The target is the archaeal ribonuclease VapC.

Target sequence: MRVFLDSNVLLKYLAGMEEARSVVERVERGEWTGYINDVVVSEVVYGYLRLALAAPRHRIRSLVASRREEVGRLLMHDVYPLLSRLQLLPTCVGPEPVIRLAMKYGLLPNDAIIAATCRRHGIGVIATFDDDFRRVPWLKVVP

Starting nanobody, with both chains numbered sequentially: EVQLVESGGGVVQPGGSLRLSCVASRISISTYHMAWYRQTPGNQRDWLATIFNTGSTLYADSVKGRFTVSRDNAKNTVYLQMNSLRPEDTALYYCRDRFDKYWGQGTLVTVSS

Predicted structure:
Amino acid sequence: MRVFLDSNVLLKYLAGMEEARSVVERVERGEWTGYINDVVVSEVVYGYLRLALAAPRHRIRSLVASRREEVGRLLMHDVYPLLSRLQLLPTCVGPEPVIRLAMKYGLLPNDAIIAATCRRHGIGVIATFDDDFRRVPWLKVVP
Amino acid sequence: EVQLVESGGGVVQPGGSLRLSCVASRISISTYHMAWYRQTPGNQRDWLATIFNTGSTLYADSVKGRFTVSRDNAKNTVYLQMNSLRPEDTALYYCRDRFDKYWGQGTLVTVSS
């Protein structure tokens, strides 16, 4: 089954949460083909650094610069192996579909880009713990 | 084979406190992200807290402010300090590396009058 993986699934998995583990394990054993786009890559990288460094978003910029070797090890050891097992979809969806989906379904910008990516690539299933995607009738939300 | 042994469980009154311990062998916890879970009879295991190898911590909303996870790398031990305990905290408590698939015996916490 072709499934788009939202950032909160991957971040919860990286934190050790059981509900997210079951989702990622289905991809690992080949039951699901997991897809992401560049929005998900960006959100997982930033979100993981916030978790692992105990830093708010506004401090991440300075920490990346001043602690670059530690940041590199965290990302290459913890994040990259997870992301490298997923299929990266081109995010080139354009501003009009993004704005239309955001307005039509009440989605924040990154969620609208995710929905637009799913539609462009014919992916009808999204793995997320965000209830906002339930407003998108052509996306099935799992779990 | 990695072994994790949980201890420190017991019977406590509502509002009381317990400190759970998780001693690791055959690995150094200093390189691992460790997590605490609990399970009530007939239910799925719930994630409670994670401590990253950086010392950073993350908590489930149900325990945030009441539970504190910590580590002592020299003793190869992870702790869960549980304060303001409630009857719904009654469960079997486990620790492990966040990605490990194997569960130990756990330590039982009972919160009752």

All structures and binding outcomes here are computed predictions, and none has been measured.

## Variant 1: F52Y

With F52Y in the nanobody's CDR2, predicted affinity is far lower. The original phenylalanine lies against the target's helical residues Tyr48, Leu51 and Ala52, while the variant cannot be placed reliably. This largely nonpolar patch may have no room or partner for an added hydroxyl. The starting sequence remains the working design.

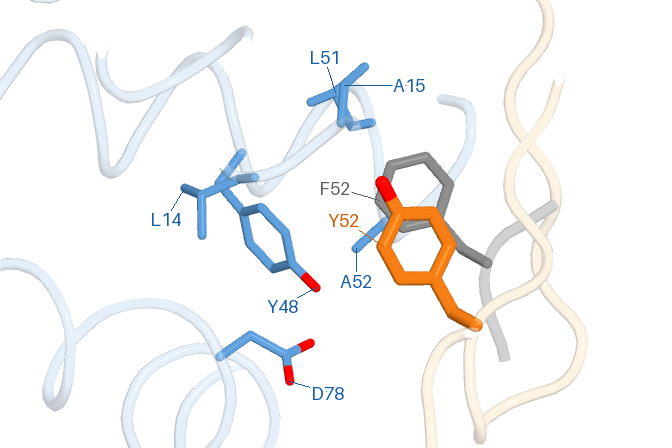
F52Y near target Tyr48, Leu51 and Ala52, with the old side chain gray, the new one orange and target residues blue. Throughout, dashed lines are the polar contacts of just the one model drawn; the text goes by what most predictions agree on, which may be fewer bonds.

## Variant 2: R96Y

The CDR3 mutation R96Y makes the modelled interaction much weaker. Arg96 forms a salt bridge with target Glu18, although it also sits near the like charge of target Arg21. Tyrosine leaves the binding position uncertain, so losing the charge or adding a ring seems to outweigh any relief from repulsion. Arg96 stays.

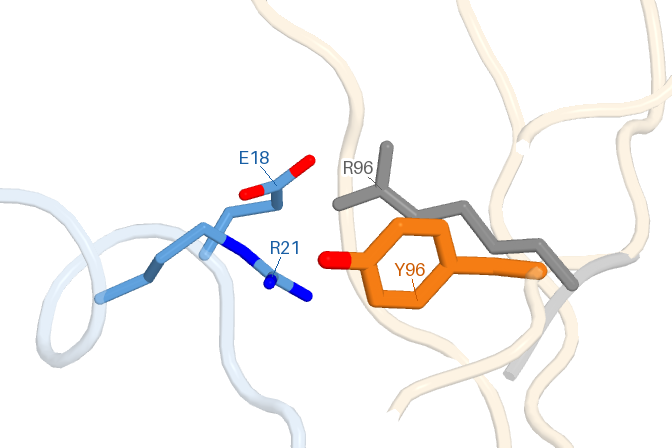
R96Y, overlaid on the earlier design's pose, beside target Glu18 and Arg21.

## Variant 3: S56W/L58V

Changed at two CDR2 positions by S56W/L58V, the nanobody is far less likely to bind, by the model. Ser56 hydrogen-bonds to the backbone of target Leu51 and touches Ala52 and Ala54, while Leu58 rests on Leu51. No dependable complex emerges for the variant. Tryptophan could crowd the helix or valine could fall short of it, and neither is kept.

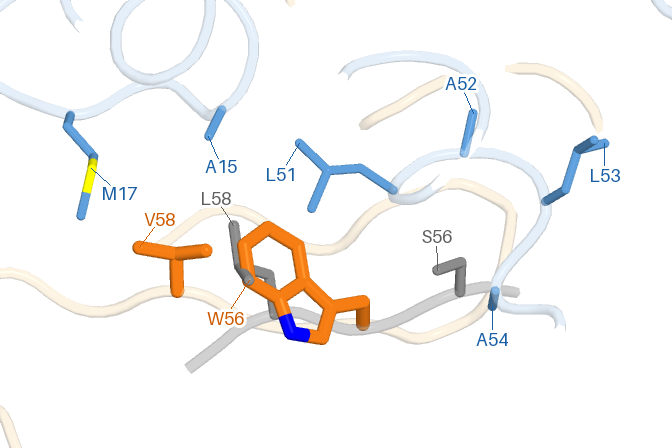
S56W/L58V near target Met17, Leu51, Ala52 and Ala54.

## Variant 4: S56R

S56R alone also gives a much lower predicted affinity and is dropped. Where serine tucks against the target's Leu51 backbone, arginine yields no settled arrangement. The likely problem is a long, charged side chain in a close, uncharged space.

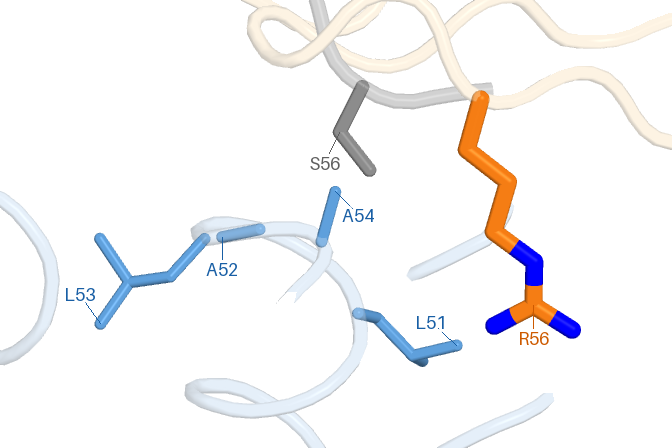
S56R beside target Leu51, Ala52 and Ala54.

## Variant 5: H33N/F99Y

H33N/F99Y changes CDR1 and CDR3 together, and the modelled interaction gets stronger. His33 hydrogen-bonds to target Tyr48 and Asp78. Asn33 keeps the Tyr48 bond, and the binder's Asn53 now engages Asp78.

Phe99 lies against target Tyr13 and Leu14, with a backbone hydrogen bond to Arg21, whereas Tyr99 uses its hydroxyl to reach the Asp78 backbone. The binder's Ser56 loses touch with Ala54, and its Arg98 no longer bonds to Tyr48. The rearranged polar network may be a better fit, though neither mutation can be credited separately. Both enter the working design.

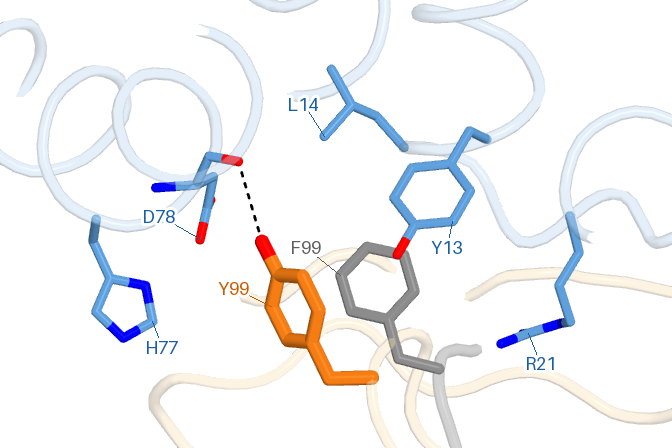
F99Y with target Tyr13, Leu14, Arg21 and Asp78.

## Variant 6: F52L/T54N

Predicted affinity is far lower for the CDR2 pair F52L/T54N. In the working design, Phe52 covers target Ala15, Tyr48, Leu51 and Ala52, and Thr54 hydrogen-bonds to the Ala52 backbone while touching Ala52 and Leu74. The variant's placement is unreliable. Leucine lacks the broad ring and asparagine lacks threonine's methyl, so either could loosen the packing. Both are discarded.

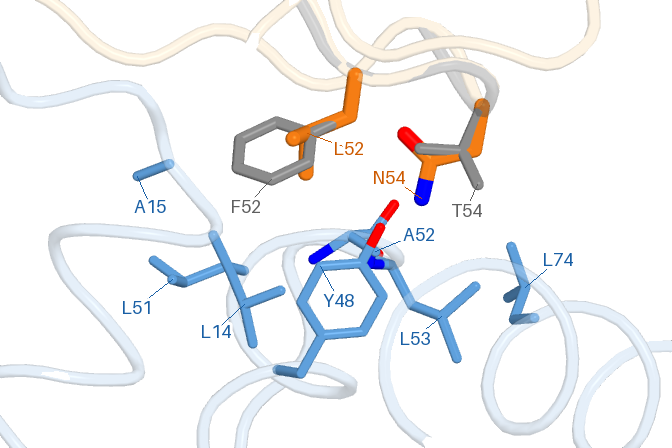
F52L/T54N, overlaid on the earlier design's pose, near target Tyr48, Leu51, Ala52 and Leu74.

## Variant 7: N53V/T54I

N53V/T54I makes binding much less likely, by the model. Val53 gives up asparagine's hydrogen bond to target Asp78 and finds no lasting partner. Ile54 touches target Ala52 and Leu53, but loses Leu74 and threonine's backbone bond. The binder's Ser56 trades packing on Ala52 for a bond to its backbone, which apparently does not compensate. At least one of the two polar side chains seems important, and the working design retains both.

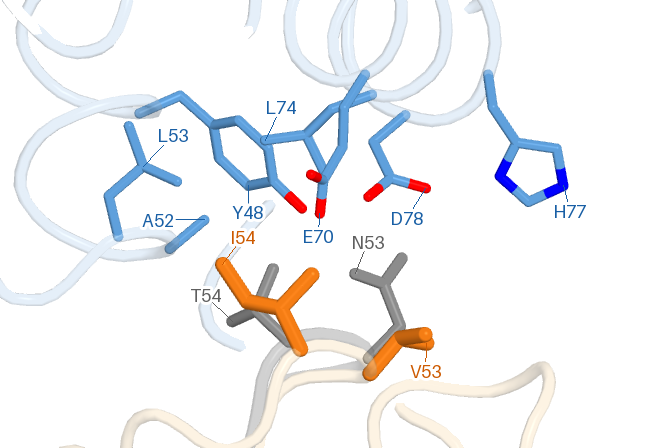
N53V/T54I among target Ala52, Leu53, Leu74 and Asp78.

## Variant 8: S56A/D100T

For S56A/D100T, in CDR2 and CDR3, predicted affinity is higher. Ala56 cannot make serine's hydrogen bond to the target's Leu51 backbone, but it fits against both Ala52 and Ala54. Binder position 100 only grazes target Arg21, whether as aspartate or threonine. Elsewhere, Arg98 gains contact with target Tyr13, and Tyr99 loses its bond to the Asp78 backbone.

A methyl may suit the two target alanines, or removing a negative charge may help near this fairly acidic surface. The pair does not separate these effects, but serine's hydrogen bond appears dispensable. Both mutations are carried forward.

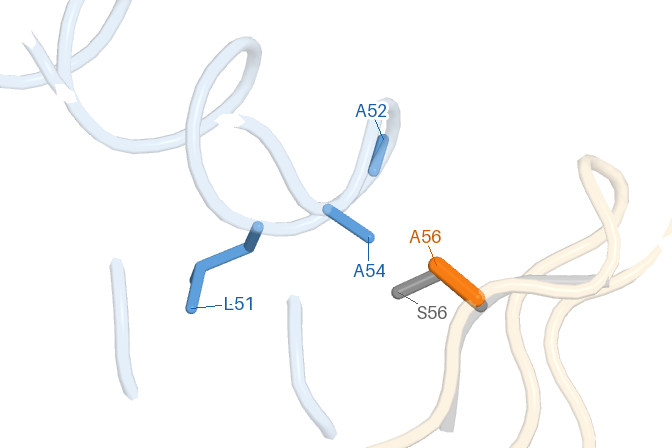
S56A beside target Leu51, Ala52 and Ala54.

## Variant 9: T31Y/A56Y

The modelled interaction becomes much weaker with T31Y/A56Y. Thr31 in CDR1 only brushes target His77, while Ala56 sits against Ala52 and Ala54. The double tyrosine has no trustworthy binding position. Given the earlier results, bulk at 56 is the likelier cause, although Tyr31 could contribute. The working design is unchanged.

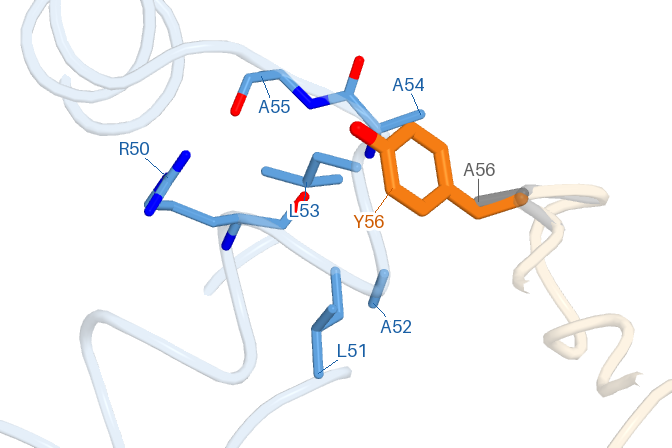
A56Y, overlaid on the earlier design's pose, near target Leu51, Ala52 and Ala54.

## Variant 10: R98L

With R98L in CDR3, the nanobody is more likely to bind, by the model. Arg98 lies along target Tyr13 and Leu14, bonds to the Asp78 backbone, and bonds through its own backbone to Arg21. Leu98 simply rests against the target's loop at Gly16.

The contacts alone do not explain the gain. Leucine may be easier to bury than a flexible, charged arginine, particularly near the binder's Arg96 and the target's Arg21. Leu98 joins the working design.

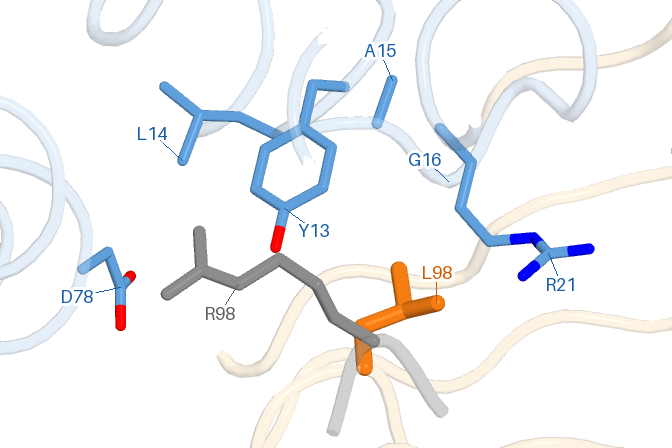
R98L near target Tyr13, Leu14, Gly16, Arg21 and Asp78.

## Variant 11: A56L

A56L leaves predicted affinity far lower. Alanine touches target Ala52, whereas leucine meets Leu51 and Ala54, and the surrounding CDR2 contacts suffer. The binder's Asn53 loses its bond to Asp78, Thr54 leaves Leu74, and Leu58 leaves Leu51. Even a nonpolar side chain seems to push the loop out of place if it is too large, so Ala56 stays.

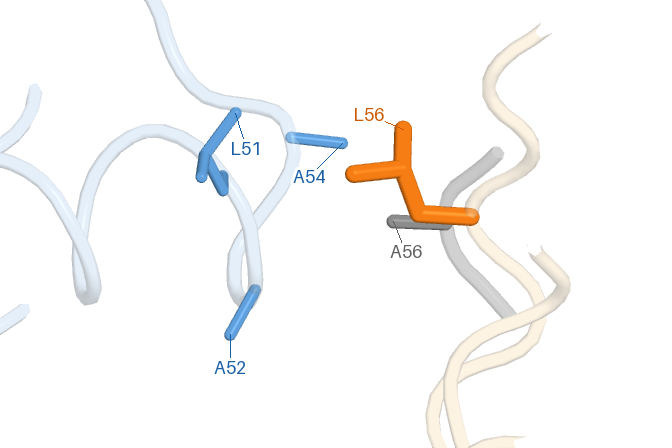
A56L beside target Leu51, Ala52 and Ala54.

## Variant 12: F52G

By the model, F52G is much less likely to bind, and it is set aside. Glycine removes the ring that covers target Tyr48, Leu51 and Ala52, and no convincing complex remains. It probably leaves a cavity and makes CDR2 more flexible. Together with the tyrosine result, this suggests a close match between phenylalanine and this patch.

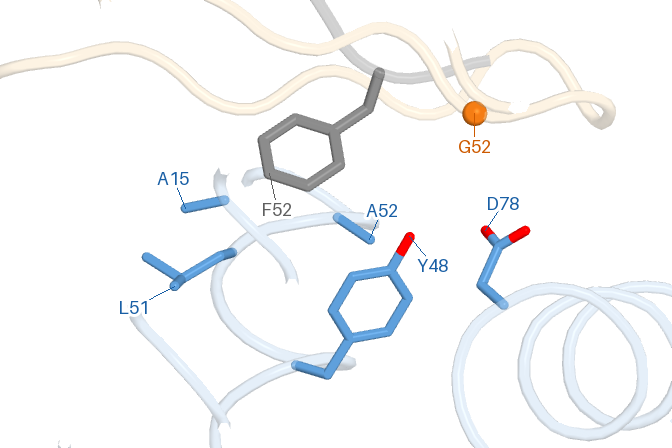
F52G near target Ala15, Tyr48, Leu51 and Ala52.

## Variant 13: L58K

L58K produces a much weaker modelled interaction. Like leucine, lysine reaches target Leu51, and it also touches Met17. Both partners are hydrophobic, however, so the added contact probably comes at the cost of partly burying an unpaired charge. The working design keeps Leu58.

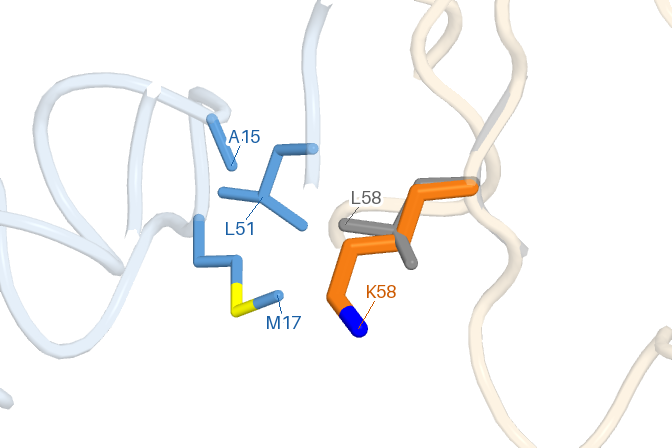
L58K beside target Met17 and Leu51.

## Variant 14: T54W

Predicted affinity is lower with T54W. Tryptophan keeps threonine's contact with target Leu74 and spreads over Leu53, Arg67 and Glu70, but gives up the packing and backbone hydrogen bond at Ala52. The binder's Leu58 also comes away from Leu51. The new surface apparently does not repay the lost anchoring, and Thr54 is retained.

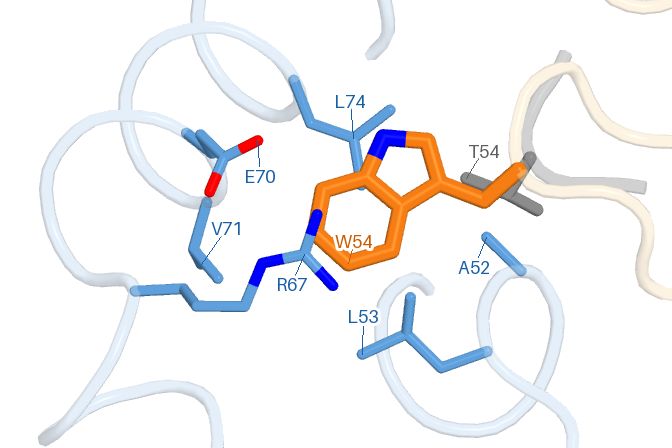
T54W among target Ala52, Leu53, Arg67, Glu70 and Leu74.

## Variant 15: N33V

N33V in CDR1 makes the modelled interaction far weaker. Asparagine hydrogen-bonds to target Tyr48, whereas valine only skims Leu14, Tyr48 and Asp78. The binder's Thr31 gains a backbone bond to His77, Leu98 reaches Leu14, and Tyr99 bonds to the Asp78 backbone, but Leu58 loses Leu51. Since histidine also bonds to Tyr48, position 33 seems to need a polar partner for that hydroxyl. Asn33 stays.

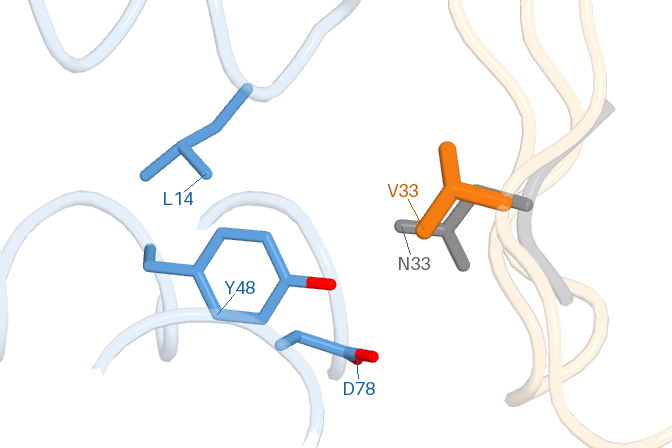
N33V near target Leu14, Tyr48 and Asp78.

## The final design

The best design is variant 10, which carries H33N/S56A/R98L/F99Y/D100T. Its predicted affinity is far higher than that of the starting nanobody, and its interface is modelled with confidence.

Final sequence: EVQLVESGGGVVQPGGSLRLSCVASRISISTYNMAWYRQTPGNQRDWLATIFNTGATLYADSVKGRFTVSRDNAKNTVYLQMNSLRPEDTALYYCRDLYTKYWGQGTLVTVSS

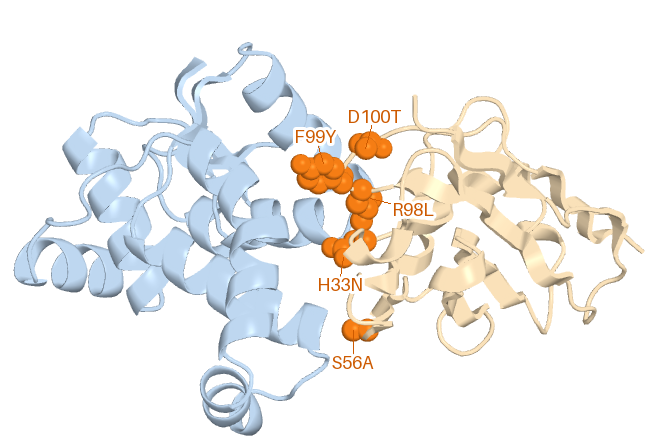
The final complex, with the target pale blue, the binder pale orange and side chains that differ from the start as orange spheres.

The predictions favor a closely fitted CDR2 against the target helix bearing Tyr48, Leu51 and Ala52. That means phenylalanine at binder position 52, a small residue such as alanine at 56, and leucine at 58. They also favor polar anchors around this packing: Asn33 to target Tyr48, Asn53 to Asp78, and Thr54 to the Ala52 backbone. The evidence for Asn53 comes only from paired mutations.

At the target's Ala15 to Met17 stretch, leucine is preferred over arginine at binder position 98. The binder's Tyr37 and Thr50 bond to the backbone here, and Trp47 adds packing. Farther out, its Tyr32 meets target His77, and its Lys101 bonds to Tyr13 and pairs with Glu28, despite nearby Arg85. These five binder positions are untested by mutation. Arginine is favored over tyrosine at 96, although its salt bridge to Glu18 is absent from the final model.

The changes to avoid, by these predictions, are bulk at 54 or 56, a charge at 58, an added hydroxyl or a missing ring at 52, and hydrophobic replacements for the polar anchors. Reaching more of the target is not enough when it disturbs the fit of CDR2.